Mutating a nanobody against an archaeal ferredoxin subunit

The target is the ferredoxin subunit of nitrite reductase and ring-hydroxylating dioxygenase from Sulfolobaceae.

Target sequence: MPWYKRIINQIITADQLFHFYIPVSGLKSVIVDRPEMRVGEKKKVLIGDKEILLFYLGGDRYLAFDSKCPHLGCDLSKVGVLIREELVCQCHFSHFSVVDGRPIKGASKRPIRVYPVKVEGGKLILG

Starting nanobody, numbered sequentially: QVQLQESGGGLVQAGGSLRLSCTVSGRPYSNAVMGWFRQAAGKGREFVAAMTWLFGTTYHTDSVKGRFTISKDSAKNTMYLQMNSLKPEDTAVYYCAHGLATRGRFDPELVVNWGQGTQVTVSS

Here is the predicted structure of the unmutated complex.
Amino acid sequence: MPWYKRIINQIITADQLFHFYIPVSGLKSVIVDRPEMRVGEKKKVLIGDKEILLFYLGGDRYLAFDSKCPHLGCDLSKVGVLIREELVCQCHFSHFSVVDGRPIKGASKRPIRVYPVKVEGGKLILG
Amino acid sequence: QVQLQESGGGLVQAGGSLRLSCTVSGRPYSNAVMGWFRQAAGKGREFVAAMTWLFGTTYHTDSVKGRFTISKDSAKNTMYLQMNSLKPEDTAVYYCAHGLATRGRFDPELVVNWGQGTQVTVSS
Repeated sequence: MPWYKRIINQIITADQLFHFYIPVSGLKSVIVDRPEMRVGEKKKVLIGDKEILLFYLGGDRYLAFDSKCPHLGCDLSKVGVLIREELVCQCHFSHFSVVDGRPIKGASKRPIRVYPVKVEGGKLILG
Repeated sequence: QVQLQESGGGLVQAGGSLRLSCTVSGRPYSNAVMGWFRQAAGKGREFVAAMTWLFGTTYHTDSVKGRFTISKDSAKNTMYLQMNSLKPEDTAVYYCAHGLATRGRFDPELVVNWGQGTQVTVSS
């Protein structure tokens, strides 16, 4: 067995992505019409019983998150901004990875939920 | 649901160049990470390079920095590995890989899909 696999497994196990992994529990993907948005716009949308924050980046590029900051519940549709690959809550300057929602810096020690999203057939598919 | 097919491998002289392609069937989600691993004979798979699919932020292992460049053509759903200044130690089977999340690295334990691999052989 290569030595680097044992070292890598130990490091990854300690920082397990399971805390940020959204399980595919047999739930169907949610399919919605693309909302009307300008490039750079953010919008809170209701999908089922969830309020989801959607950012439009142009073309087929979207990002989706919980609408409330996990620190103290600030409404990210009002105070959330994107800076490259980070979602920043301006209430207490919590920074989250847009890839997996992990806290990077600032007040929050809890991750934000990231909803995987893609465009297919002119619709948004949230996984 | 994402399927991966590598191409572009072959035999090349030391100091030469080669470009690998990975055609992606299906559409990756916004948080996808795509990358390349390689496996030399008798060794495990080692990380070569990765990129976040949406923003295109790239990562390269130290031994290939400055020589290899990962890139994509989103219109063709294709990822590339441009390999320059090739050395005999770059000889390996190269695998295209897809995962959904990382901590800034593309770990083989987190790969969801692998391609079949393409052989690169660098002769002296």

All structures and outcomes here are computed predictions, and none has been tested by experiment.

The first step mutates the nanobody's Asn31 to Lys and Thr102 to Tyr. Asn31, in CDR1, rests against target Val99 and Pro116, while Thr102, in CDR3, grazes target Asp100. The modelled interface deteriorates, so the starting design remains the parent. The variant cannot be placed reliably. Lysine may suit those nonpolar neighbours badly, but either mutation could be responsible.

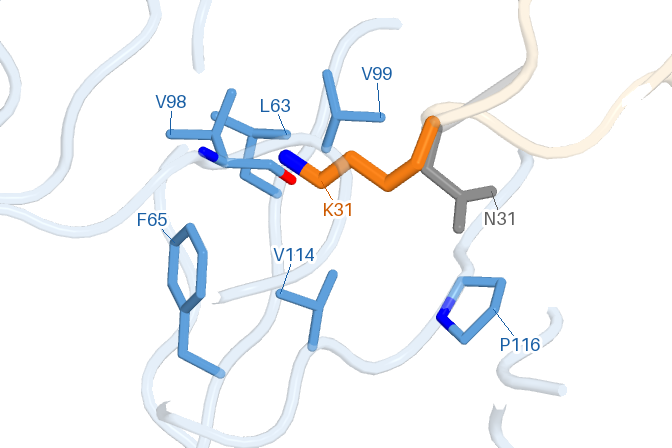
Asn31 to Lys, overlaid on the parent's pose near target Val99 and Pro116, with the old side chain gray, the new one orange and target residues blue. Here and below, any dashes link polar atoms that lie close in one sampled model; the text counts only contacts that most of the models share.

Next comes Thr57 to Ala in CDR2, where the threonine hydrogen-bonds to target Glu85. The result is a poorer predicted binder, with an uncertain pose, and is dropped. Alanine has no hydroxyl to offer the carboxylate, which suggests that this bond matters.

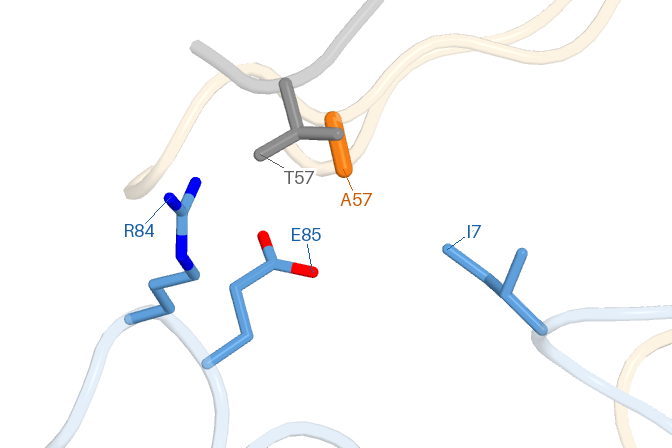
Thr57 to Ala near target Arg84 and Glu85.

Val112 to Leu changes a CDR3 residue with no consistent target contact. The modelled interface improves greatly, and the variant becomes the parent. Leucine makes no consistent contact either, but the nanobody shifts: its Ser30 gains a hydrogen bond to the backbone of target Tyr62, Asn31 meets target Val114, and Thr52 meets target Val99. The benefit seems indirect, perhaps arising from how CDR3 sits.

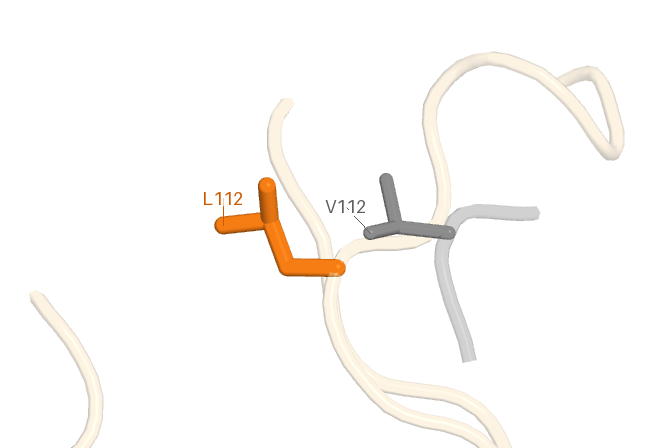
Val112 to Leu, with no target residue close enough to draw.

The following step is Ala101 to Leu, at a CDR3 position that brushes target Val99 and Asp100. Predicted binding is essentially unchanged, and the parent keeps alanine. Leucine presses more fully against both residues as the pose shifts, so extra contact need not bring a gain.

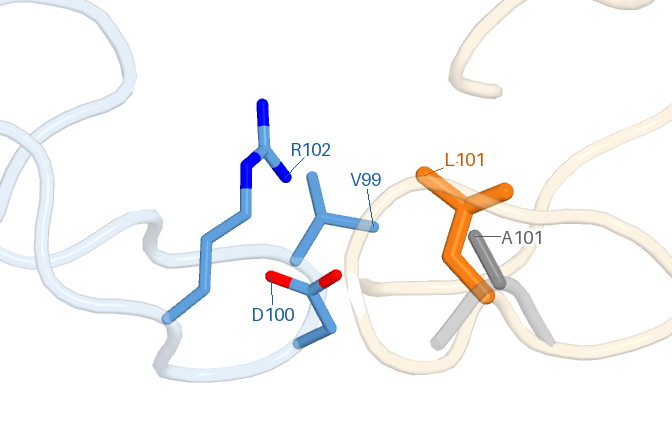
Ala101 to Leu near target Val99, Asp100 and Arg102.

Gly104, also in CDR3, hydrogen-bonds through its backbone to target Asp100. Mutating Gly104 to Tyr gives a much poorer predicted binder, which is discarded. No dependable pose emerges. Glycine allows close approaches and backbone angles that other residues resist, and this bond may need them.

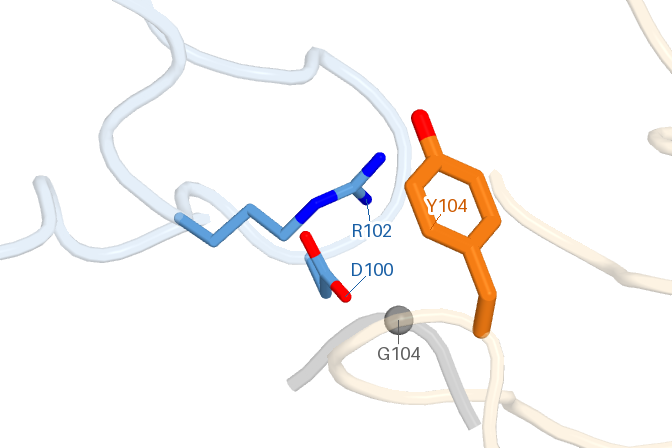
Gly104 to Tyr, overlaid on the parent's pose near target Asp100 and Arg102.

Tyr29 to Arg and Leu54 to Met are made together. Tyr29 in CDR1 lies along target Pro116, Val117 and Lys118, and Leu54 in CDR2 sits against target Leu57, Arg61 and Leu63. The modelled interface deteriorates sharply, and both mutations are dropped. The pose is unresolved. Arginine would bring positive charge near Lys118, and methionine might fit less snugly than leucine, but the effects cannot be separated.

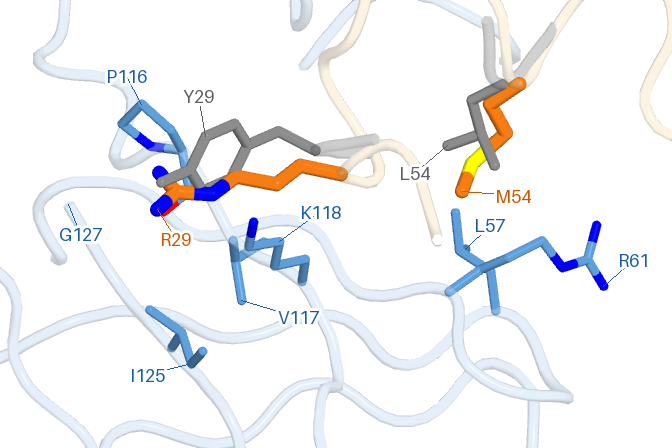
Tyr29 to Arg and Leu54 to Met, overlaid on the parent's pose near target Leu57, Arg61, Pro116 and Lys118.

Gly104 to Asn puts a smaller, polar side chain on the residue whose backbone binds target Asp100. This is a far poorer predicted binder, without a reliable pose, and glycine stays. Since asparagine also fares badly, tyrosine's bulk is probably not the whole explanation.

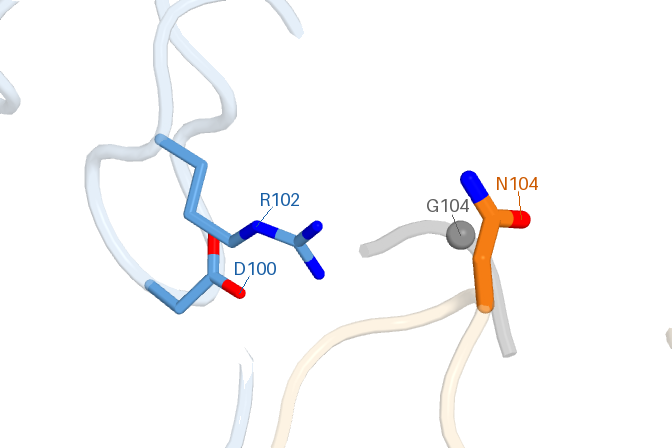
Gly104 to Asn near target Asp100 and Arg102.

Another step combines Arg27 to Leu with Phe55 to Met. Arg27 in CDR1 forms a salt bridge with target Asp60, and Phe55 in CDR2 covers target Arg84, Glu85 and Val98. The modelled interface deteriorates severely, so the parent stands. The variant's position is uncertain. Losing the charge pair, the broad aromatic surface or both could explain this.

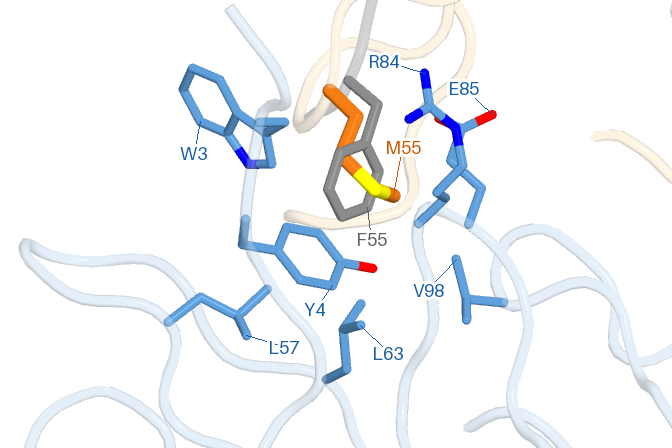
Phe55 to Met near target Leu63, Arg84, Glu85 and Val98.

Thr102 to Glu alters a residue that only skims target Asp100. The variant is a better predicted binder and takes over as parent. The pose shifts, yet glutamate likewise only skims Asp100. An acid beside an acid is no obvious advantage, and the contacts leave the gain unexplained.

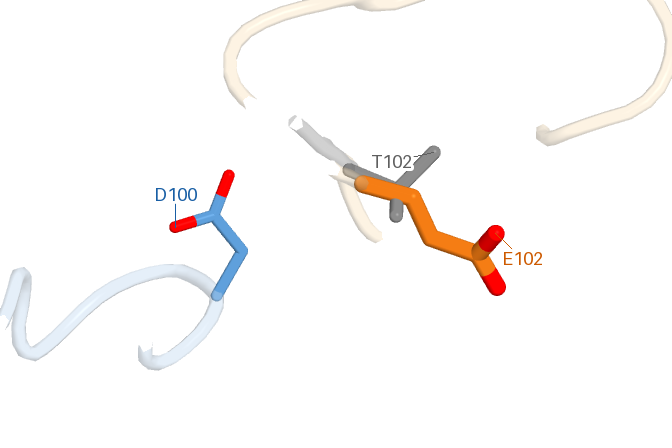
Thr102 to Glu near target Asp100.

With Gly104 to Trp, the backbone bond to target Asp100 is tested again. The modelled interface deteriorates greatly, and the mutation is rejected. The nanobody moves, leaving tryptophan without lasting contact, and its Arg103 also loses a backbone bond to Asp100. Its Phe55 trades target Arg84 for Leu57 and Leu63, and its Thr52 leaves target Val99. A side chain at 104 appears to dislodge this stretch of CDR3.

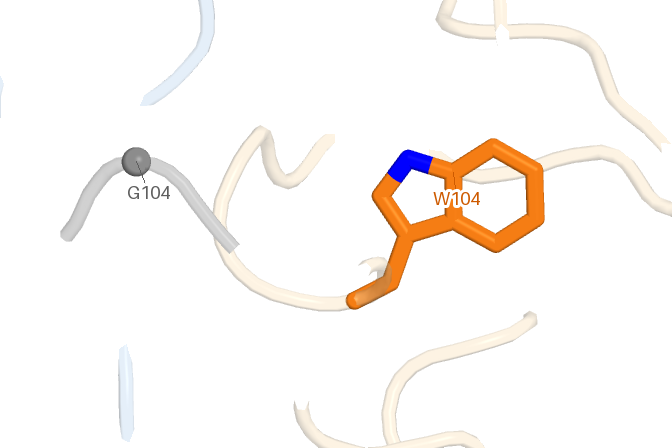
Gly104 to Trp, with the parent overlaid on the new pose and no target residue close enough to draw.

Pro28 to Glu is paired with Leu112 to Thr. In the current parent, Pro28 in CDR1 lightly touches target Lys118, and Leu112 lightly touches target Leu27. A much poorer predicted binder results, and neither mutation is kept. Glutamate only grazes target Val117 and Lys118, and threonine makes no regular contact. The nanobody also loses Arg27's backbone bond to Lys118, Ser30's side-chain bond to Val117 and Asn31's contact with target Val114. CDR1 may depend on proline's rigidity, on a large nonpolar residue at 112, or on both.

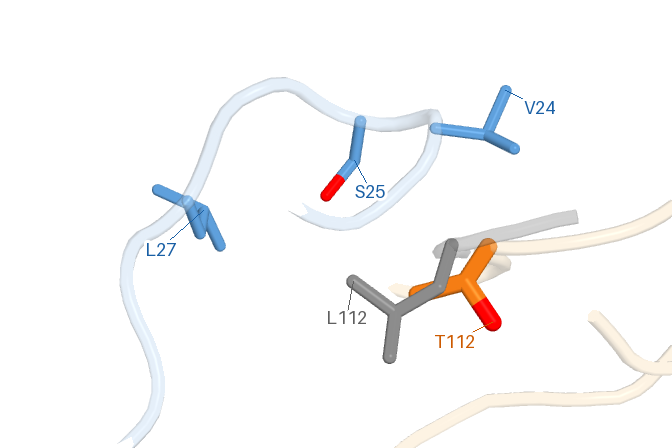
Leu112 to Thr near target Val24, Ser25 and Leu27.

Ser30 to Asp and Thr57 to Phe replace two hydroxyl-bearing residues. Ser30 hydrogen-bonds to the backbone of target Tyr62 and Val117 and also pairs with Val117 backbone to backbone, while Thr57 binds target Glu85. The modelled interface deteriorates drastically, leaving the parent in place. No pose can be trusted. Neither new side chain normally donates a hydrogen bond, so either could be at fault.

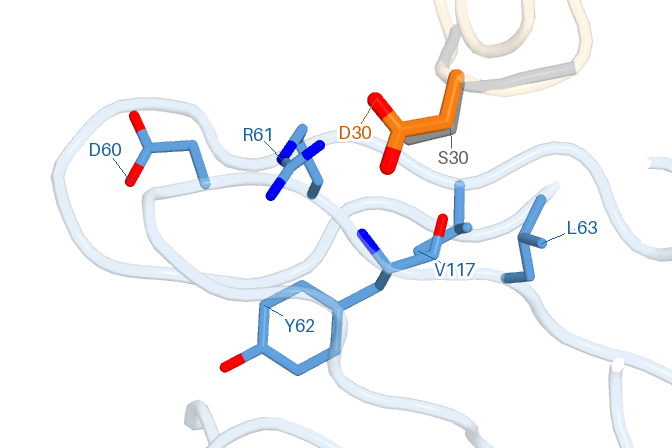
Ser30 to Asp, overlaid on the parent's pose near target Asp60, Tyr62 and Val117.

In CDR3, Leu100 to Tyr accompanies Gly104 to Asp. Leu100 nestles against target Leu27 and Pro116, and Gly104 holds its backbone bond to target Asp100. The pair makes a far poorer predicted binder and is set aside. Its placement is unclear. Given the other mutations at 104, losing glycine could suffice, so little is learned about tyrosine at 100.

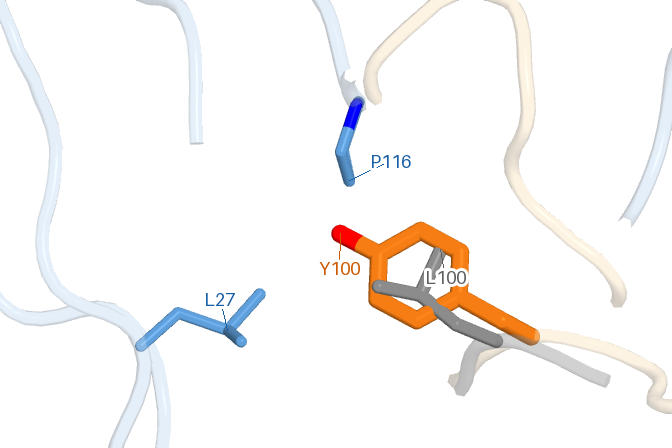
Leu100 to Tyr, overlaid on the parent's pose near target Leu27 and Pro116.

The next step makes Tyr29 to Phe and Leu110 to Asn. Tyr29 now contacts target Leu27, Pro116, Val117 and Lys118 and hydrogen-bonds to target Ser29, whereas Leu110 in CDR3 has no regular contact. The modelled interface improves, and both mutations enter the parent. Phenylalanine keeps the ring contacts without the hydrogen bond, and Asn110 stays clear of the target. The hydroxyl looks dispensable, though neither mutation can be credited alone.

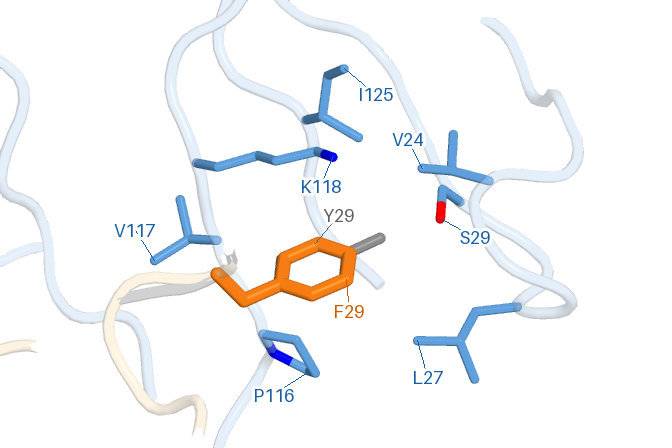
Tyr29 to Phe near target Leu27, Ser29, Pro116, Val117 and Lys118.

Ala101 to Lys revisits the light contact with target Val99 and Asp100. The variant is a much poorer predicted binder, with no settled pose, and alanine stays. Because leucine is tolerated, size alone is an unlikely cause. The positive charge may be unwelcome despite Asp100, perhaps because target Arg102 is also close.

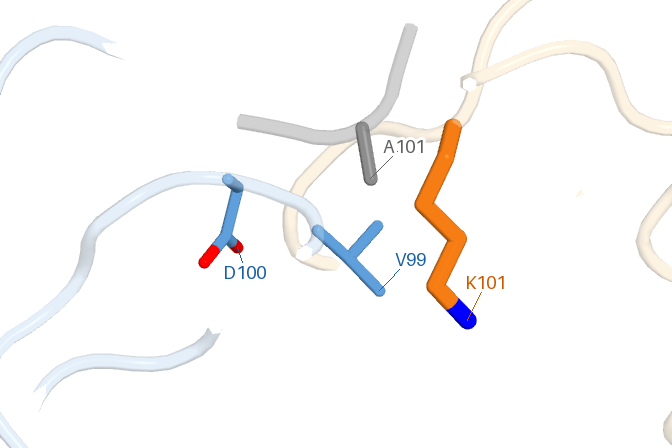
Ala101 to Lys near target Val99 and Asp100.

Leu100 to Lys puts a charge on a residue that leans against target Pro116. The modelled interface deteriorates, and the parent is retained. Lysine makes only glancing contact with Pro116, and the nanobody's Leu112 comes away from target Leu27. These residues probably form a nonpolar cluster that a charge disturbs.

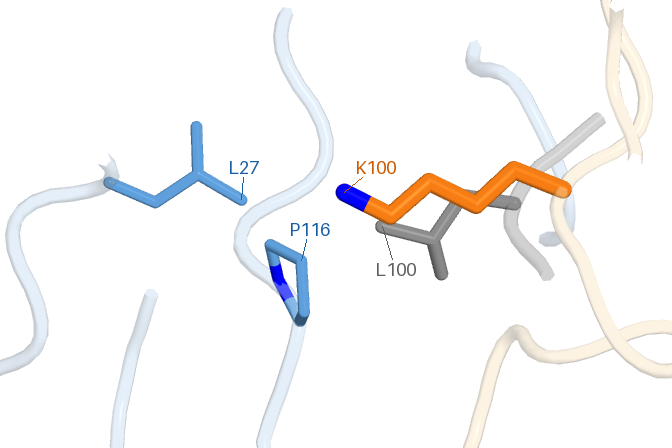
Leu100 to Lys near target Leu27 and Pro116.

Leu112, which in this parent rests on target Leu27, is then mutated to Phe. Predicted binding holds about level, so leucine is kept. The ring maintains that contact and also reaches target Ser25. The position seems to accept either large nonpolar side chain.

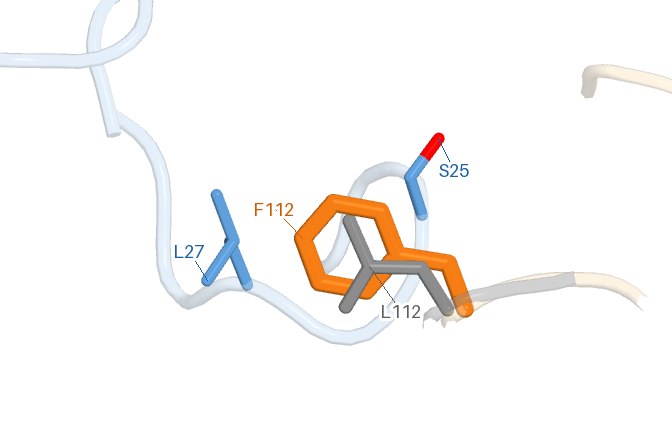
Leu112 to Phe near target Ser25 and Leu27.

Ser30 to Val removes the hydroxyl from the residue that bonds to the backbone of target Tyr62 and Val117. This yields a poorer predicted binder, which is not kept. Valine preserves the backbone pairing with Val117 and touches both it and target Arg61, but the side-chain hydrogen bonds vanish. The nanobody's Asn31 also loses its bond to the target Val99 backbone and its contacts with Val99 and Val114. Serine's hydroxyl likely helps seat the adjoining part of CDR1.

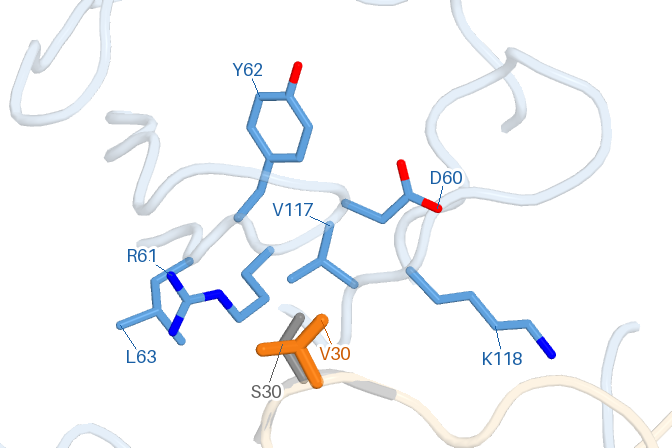
Ser30 to Val near target Arg61, Tyr62 and Val117.

The best design overall carries Tyr29 to Phe, Thr102 to Glu, Leu110 to Asn and Val112 to Leu. It is a far better predicted binder than the start, although confidence in its modelled interface is only moderate.

Final sequence: QVQLQESGGGLVQAGGSLRLSCTVSGRPFSNAVMGWFRQAAGKGREFVAAMTWLFGTTYHTDSVKGRFTISKDSAKNTMYLQMNSLKPEDTAVYYCAHGLAERGRFDPENVLNWGQGTQVTVSS

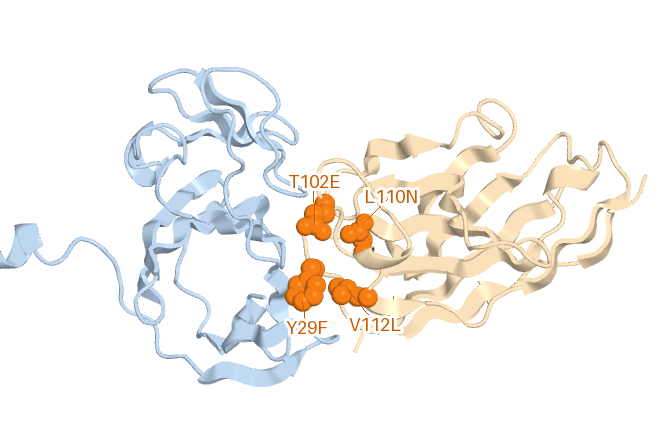
The final complex, with the target pale blue, the nanobody pale orange and side chains that differ from the start as orange spheres.

Against this target, the predictions favor nonpolar side chains around its Leu27 and Pro116: an aromatic ring at nanobody position 29, leucine at 100, and leucine or phenylalanine at 112. They favor hydroxyls at Ser30, facing the target backbone at Tyr62 and Val117, and at Thr57, facing target Glu85. Glycine at 104, whose backbone binds target Asp100, is strongly preferred, and glutamate is favored over threonine at 102 for unclear reasons.

The nanobody's Arg27 pairs with target Asp60, its Asn31 sits by target Val99, and its Leu54 and Phe55 cover the surface around target Leu63. These look worth keeping, though they are only ever mutated in pairs, and the same caution applies to Pro28. Thr52, never mutated, also binds target Glu85. The predictions argue against lysine at 100 or 101, losing the hydroxyl at 30 or 57, and adding a side chain at 104.